# Mutating a minibinder against an oyster sarcoplasmic calcium-binding protein-like target

The target is a sarcoplasmic calcium-binding protein-like protein from Ostreidae.

Target sequence: MDYLTKKWKYWYSYLDVNHDGMISFEDVEECRKKFAELHKLKADKAKSVNVDIEKWWNKYIFRAGAGKELSVDDFLNILTSDYKKDKAAFKKSIQECFEEVFNVIDIDKDRTIDMEEFLYAFRAFGHENEDILKTVFKSYKASNDKVPIRQLVDSWVQFVCDEDGSKKDVLREAFEKGM

Starting binder: SLAEEAREEYEAIVEAFEEEYRDLVAAGASREELEDSVKDFKRMLEWLKDFMAWKAQRQLIRANQ

In silico complex, binder last:
Amino acid sequence: MDYLTKKWKYWYSYLDVNHDGMISFEDVEECRKKFAELHKLKADKAKSVNVDIEKWWNKYIFRAGAGKELSVDDFLNILTSDYKKDKAAFKKSIQECFEEVFNVIDIDKDRTIDMEEFLYAFRAFGHENEDILKTVFKSYKASNDKVPIRQLVDSWVQFVCDEDGSKKDVLREAFEKGM
Amino acid sequence: SLAEEAREEYEAIVEAFEEEYRDLVAAGASREELEDSVKDFKRMLEWLKDFMAWKAQRQLIRANQ
């Protein structure tokens, strides 16, 4: 639990788009605005992507009844409760969470993510340490400079769900370095 | 305007749901998957109400600064 709780605190800080110490509707608005701007989306595509981003935040982060703000303690309590109730269901829910966000990031729908898409996704979440992010991206196995979404999802699922601190975890190492 | 933005968001949410639901039905989705899609839609509508209320409150606060 202590190892997972530490990693979940990193995830919370990553979701704090405007770095004010609180996850709120402001982070959702900044995330969707930055995403559309970085990808130079046309109005129709921007509307569709905005709904997908809002749906992701609502379904997986705020959950039902959270209101307009979510503290780190609220976030940790939700994850702890889900994890203790049913570990297999927790892992499946986390897998669905990252599958859905990477589906949004994959604008071309080719089931792969290149370096630019990867960096833009992090920038949309307010994270711009490109040197660390490039190192993380290069740790995955690319074909034609594109990484299959499955690898990215598996990496995040290990980060969020795996209790074994002896396993190599590229996201944990990146967060520890200041990602 | 906020009213215009709310209408546009509502229409986009409805369109996304209708497309998702049609695709699920065409793919032979289970009853549970269809029910989950409806739950997600209802949650998005509740979110829109809360989100627009939050925006209205922020605009009022900023206008008074």

All structures and outcomes below are computed predictions, not measurements, and real binding may differ.

## Variant 1

With E9→K + E20→R in the binder's first helix, the modelled interface deteriorates. E9 originally forms a salt bridge with target R32, and E20 with target K55. Both mutations put a positive charge opposite a positive partner, which may be why the model finds no reliable binding position. The starting binder remains the working design.

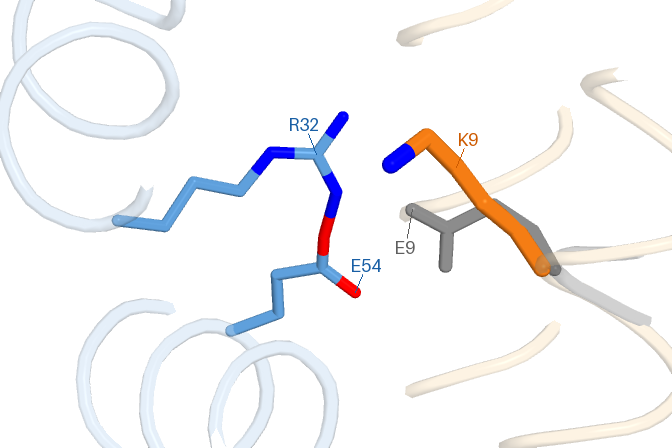
E9→K laid onto the earlier pose near target R32 and E54, with the old side chain gray, the new one orange and target residues blue. The close-ups each come from a single predicted structure, whose polar contacts are dashed; the text counts only contacts that most of the models share.

## Variant 2

E9→V + R58→M makes binding less likely, by the model. Uncharged valine cannot keep E9's salt bridge with target R32, and methionine cannot replace those from R58, on the second helix, to target E26 and E29. The docking becomes uncertain, and either loss could contribute.

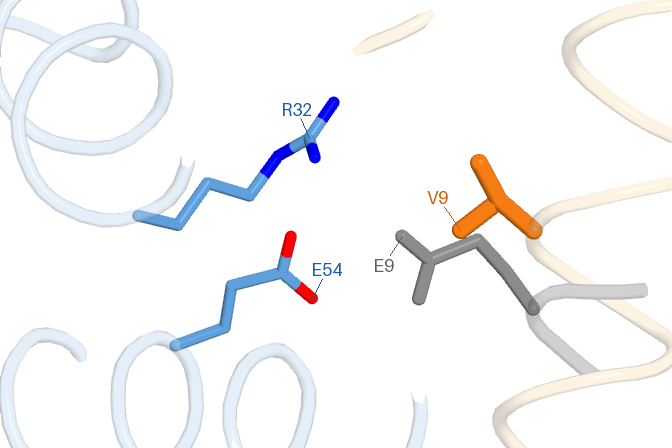
E9→V with target R32 and E54.

## Variant 3

The modelled interface deteriorates with F51→Y + W54→F. Binder F51 lies against target F25, E29 and R32, while W54 covers target F25, E26 and K68. One ring gains a hydroxyl and the other shrinks, possibly disturbing the fit around F25, but there is no dependable pose to check this against.

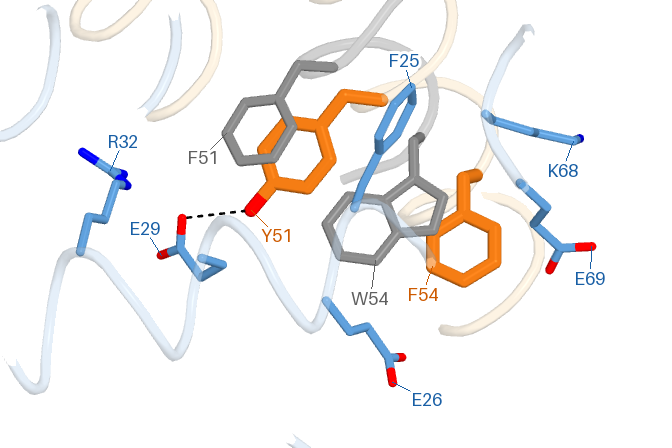
F51→Y + W54→F with target F25, E26, E29, R32 and K68.

## Variant 4

E9→P alone makes binding far less likely, by the model, and leaves the binder's placement unresolved. It removes the acid that pairs with target R32. Proline also lacks the backbone NH needed for helical hydrogen bonding, so distortion of the first helix is a plausible added cost.

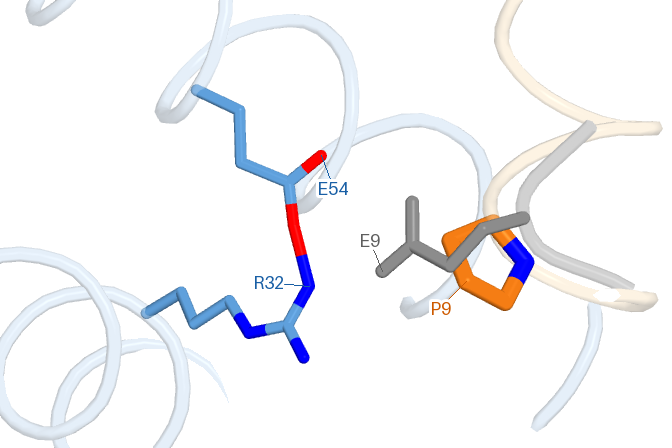
E9→P overlaid on the earlier pose, beside target R32 and E54.

## Variant 5

With K39→E + F51→K, the modelled interface improves greatly. Binder position 39 has no persistent target contact before or after. At 51, lysine keeps phenylalanine's packing against target F25, gives up that against E29 and R32, and adds a salt bridge to target E54, although it sits near the positive R32. Its hydrocarbon stem and charged tip seem suited to this mixed surface.

Binder W47 also gains packing with target V28 and F62 and a hydrogen bond to E54, while binder E5 loses its bridge to R32. The contacts point toward K51, but its effect is not separated from that of E39. Both mutations enter the working design.

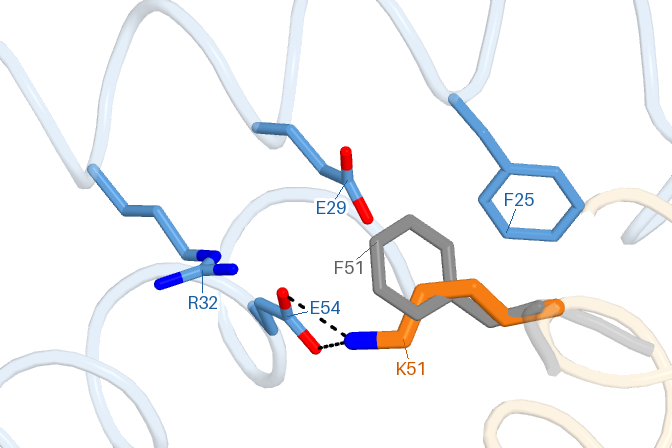
F51→K with target F25, E29, R32 and E54.

## Variant 6

A16→V + K51→R makes the modelled interface deteriorate. Valine keeps the first helix against target V51 and reaches S48. Arginine retains lysine's contacts and adds a bridge to target E29, and binder W47 reaches target W57. However, binder D40 stops packing against target K55, and binder R43 loses its backbone hydrogen bond to target N58. The bulkier side chains may shift the binder, buying local contacts at a cost elsewhere.

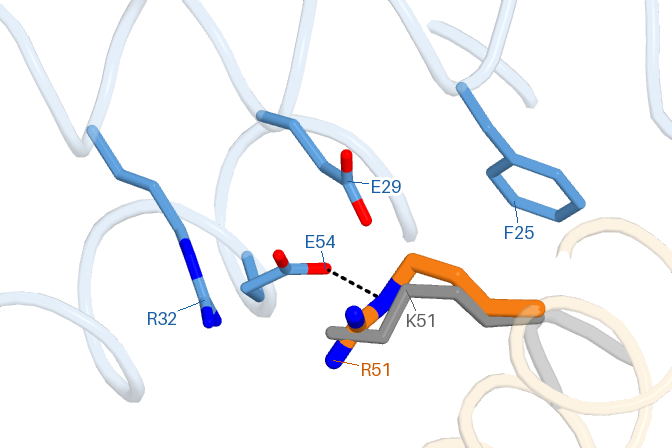
K51→R with target F25, E29, R32 and E54.

## Variant 7

By the model, R43→S + M44→Q is much less likely to bind, with no clear docking position. Binder R43 makes hydrogen bonds involving the backbone with target N58 and R63, and M44 rests against target E54 and K55. Serine lacks arginine's reach, while glutamine puts a polar amide where methionine probably shields the hydrocarbon stems of those target side chains. Their separate effects are unknown.

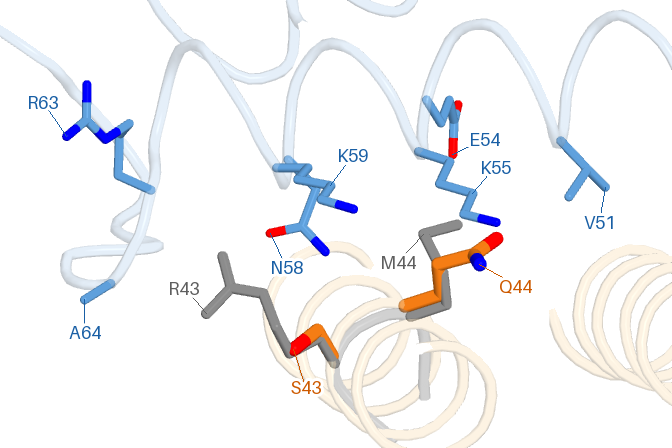
R43→S + M44→Q laid onto the earlier pose, near target E54, K55, N58 and R63.

## Variant 8

The modelled interface deteriorates sharply with D40→Q + K51→L. Binder D40 packs against and forms salt bridges with target K55 and K59, and binder K51 pairs with target E54. Leucine might still cover target F25, but neither replacement carries a charge, which could explain why the binder finds no settled position.

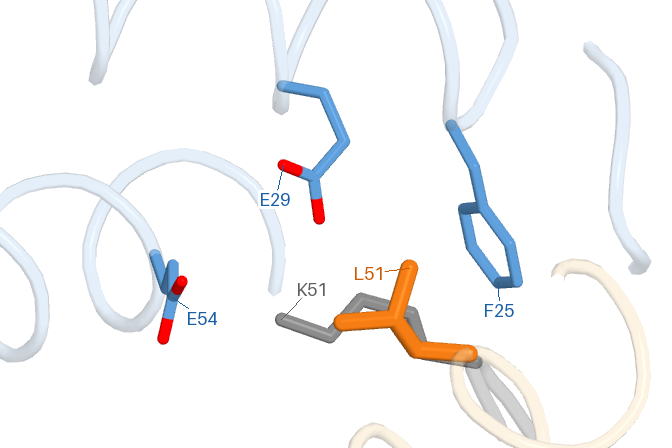
K51→L with target F25, E29 and E54.

## Variant 9

E20→L + R43→G leaves binding far less likely, by the model. Leucine removes the acid paired with target K55. Glycine removes the side chain that reaches the backbone of target R63, though it can still make backbone hydrogen bonds. No trustworthy pose emerges, and this variant alone cannot assign the loss.

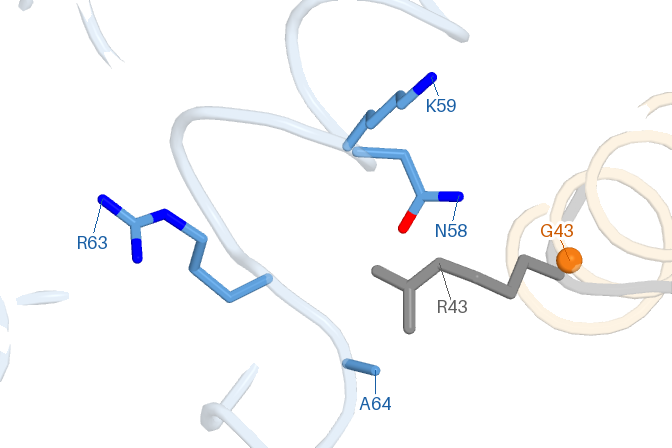
R43→G with target N58, K59, R63 and A64.

## Variant 10

With E9→L + K51→S, the modelled interface deteriorates badly and the docking is uncertain. In the working design, binder E9 only sits near the like-charged target E54, so removing its charge looks harmless. Serine at 51, however, is too short to reproduce lysine's packing on target F25 and cannot form a salt bridge with E54. That makes it the likelier cause, though it is not tested alone.

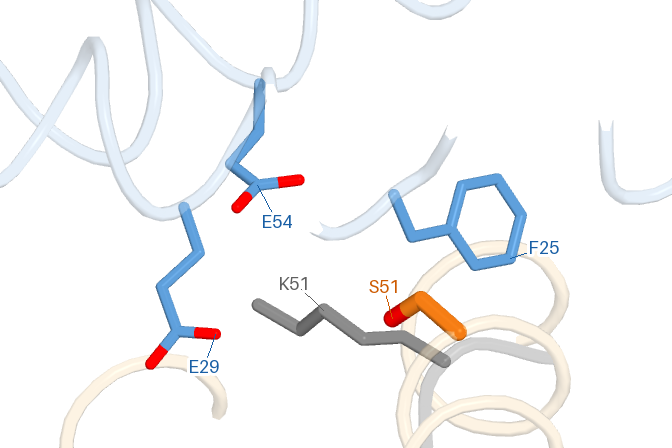
K51→S with target F25, E29 and E54.

## Variant 11

D50→N by itself makes binding much less likely, by the model. Binder D50 lies against target F25, and asparagine is nearly the same size, yet the model can no longer place the binder reliably. That contact does not explain the result, which suggests a role for the negative charge.

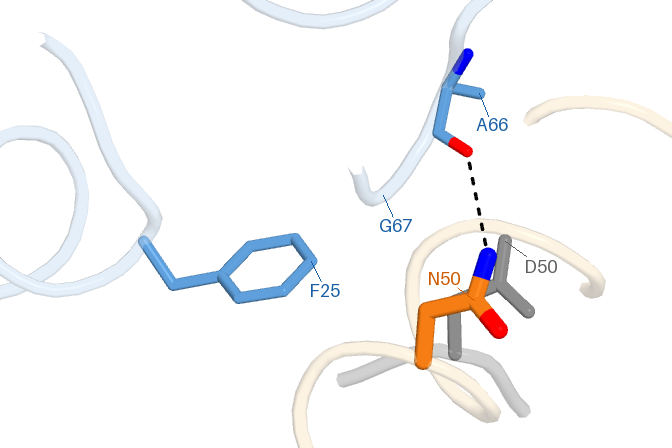
D50→N with target F25, A66 and G67.

## Variant 12

The modelled interface deteriorates steeply with W47→R + D50→T, and no convincing pose remains. Binder W47 nestles among target F25, V28, E54, N58 and F62 and hydrogen-bonds to E54. Arginine can donate hydrogen bonds but probably substitutes poorly for a broad ring in this partly hydrophobic site. Threonine also removes the acid at 50, beside target F25, a loss already costly in variant 11.

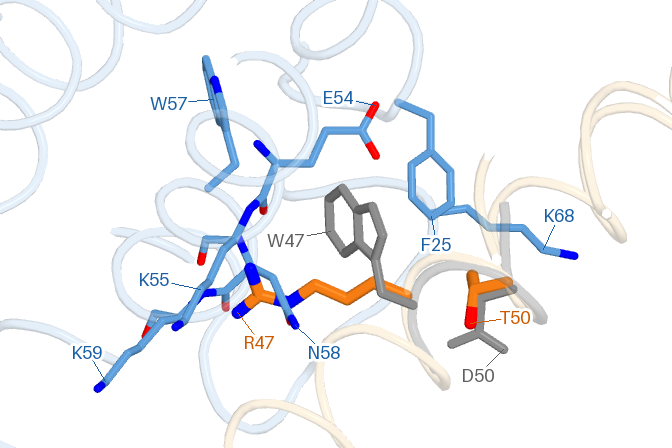
W47→R + D50→T overlaid on the earlier pose, with target F25, E54, N58 and K68.

## Variant 13

A12→E + R58→Q lowers the likelihood of binding, by the model. Binder position 12 trades a faint contact with target V51 for packing against target K47, while binder I13 loses its hold on V51. Glutamine at 58 only grazes target E26, where arginine forms a salt bridge. The new contact apparently fails to offset these losses.

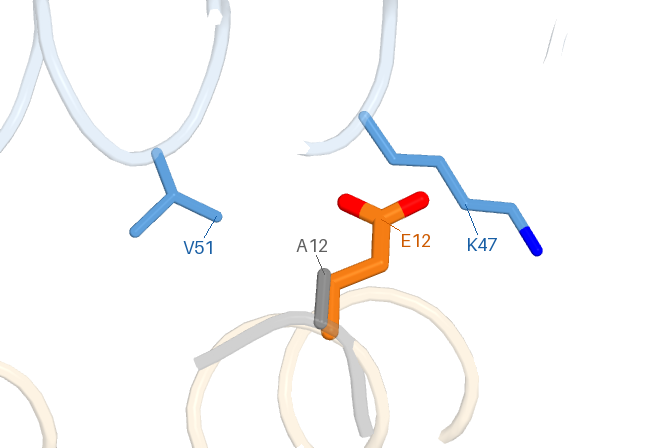
A12→E with target K47 and V51.

## Variant 14

With R43→G alone, the modelled interface improves. Glycine loses the hydrogen bond to the backbone of target R63 but keeps the backbone hydrogen bond with target N58, and binder D50 gains a salt bridge to target K68. Removing a long, positive side chain may let the helix settle more comfortably.

Since variant 9 has the same mutation in the same background, its drop now points to E20→L, alone or in combination with glycine. G43 joins the working design.

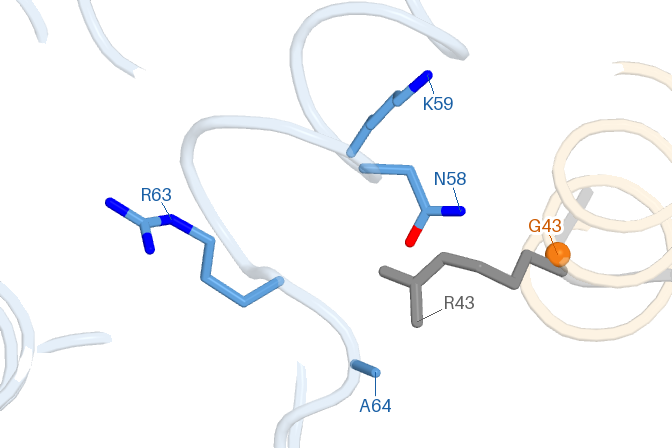
R43→G beside target N58, K59, R63 and A64.

## Variant 15

D40→Y + K55→R is far less likely to bind, by the model, and its placement is unclear. Binder D40 lies against target K55 and K59, forming a salt bridge with the latter, and tyrosine replaces this small acid with a large neutral ring. Binder K55 pairs with target E29 near target R32. Arginine could keep that pairing, so position 40 is the stronger suspect, though unproven.

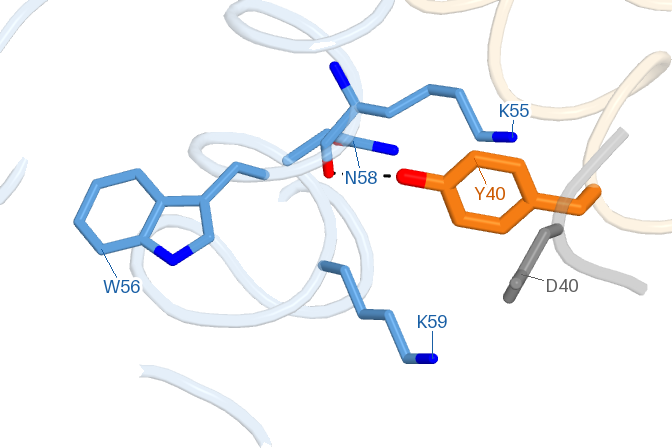
D40→Y with target K55, W56, N58 and K59.

## Variant 16

With G43→P + D50→G, the modelled interface deteriorates severely. Proline may kink the second helix just where its backbone bonds to target N58. Glycine at 50 gives up the side chain that touches target F25 and pairs with target K68. Either could account for the lack of a credible pose.

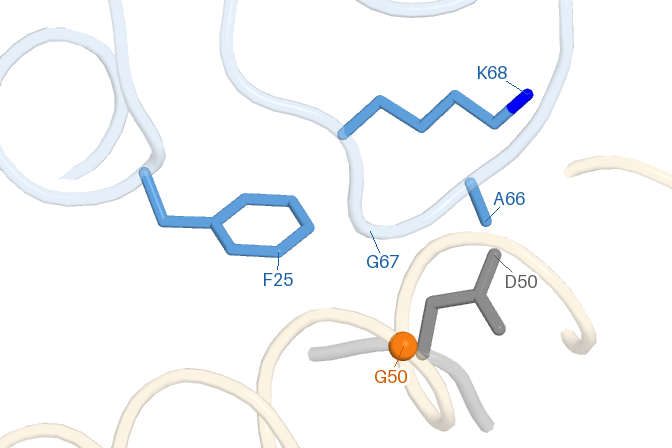
D50→G with target F25, A66, G67 and K68.

## Variant 17

The modelled interface improves with E9→D + R58→K, both of which preserve charge. Shorter aspartate has no lasting target contact and no longer sits near the like-charged target E54. Binder R58 has no regular partner by this stage, and lysine just brushes target E26. Reduced repulsion may help, but these small contact changes explain little and neither mutation is isolated. Both are carried into the working design.

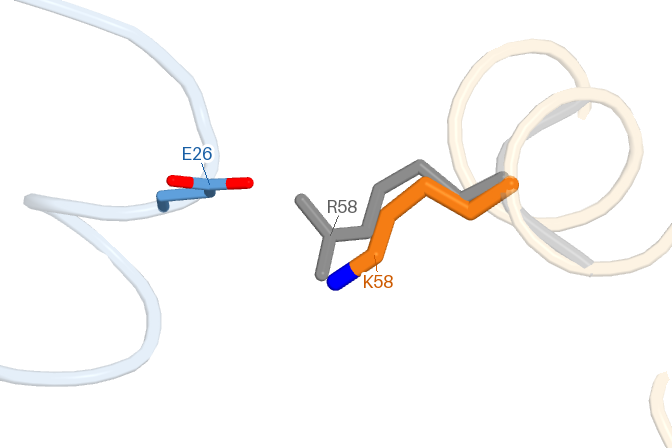
R58→K with target E26.

## Variant 18

E20→D + W47→R makes binding much less likely, by the model, with no reliable pose. Aspartate keeps the charge at binder position 20 but may not reach target K55. Arginine again displaces the tryptophan that packs among target F25, V28 and F62. This echoes variant 12, although a second mutation is present both times.

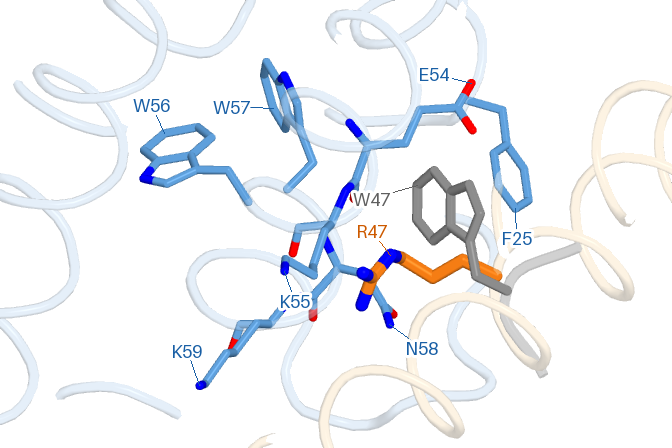
W47→R laid onto the earlier pose, among target F25, E54, W57 and N58.

## What the predictions favor

The best design is variant 17, carrying E9→D + K39→E + R43→G + F51→K + R58→K. Its interface is confidently predicted, and by the model it is far more likely to bind than the starting binder.

Final binder: SLAEEAREDYEAIVEAFEEEYRDLVAAGASREELEDSVEDFKGMLEWLKDKMAWKAQKQLIRANQ

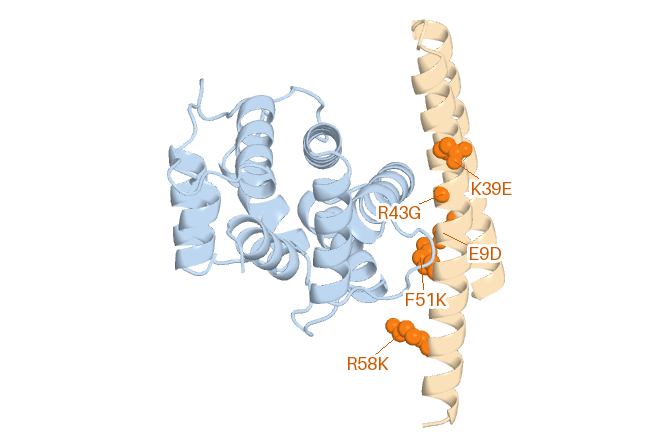
The final complex, with the target pale blue, the binder pale orange and side chains that differ from the start as orange spheres.

The binder's second helix carries most of the modelled interface. The predictions favor a large aromatic at 47, where tryptophan packs among target F25, V28 and F62 and hydrogen-bonds to E54. Binder D50, K51 and W54 also gather around target F25. At 51, lysine combines that packing with a salt bridge to target E54, and variants with arginine, leucine or serine there fare worse. Binder M44 and I13 add nonpolar packing, against target E54 and K55 and against target V51, respectively.

Around this core, the favored charges complement the target: binder E20 with target K55, binder D40 with target K59, and binder K55 with target E29. Single mutations give the clearest support for aspartate over asparagine at 50, and for glycine over arginine at 43, where the backbone bond to target N58 survives. The best design also retains an acid at 9 and a base at 58, though neither makes a firm contact.

The model argues against proline within the helices, neutralizing the acids at 20, 40 or 50, and replacing W47 with arginine, although most of that evidence comes from paired mutations.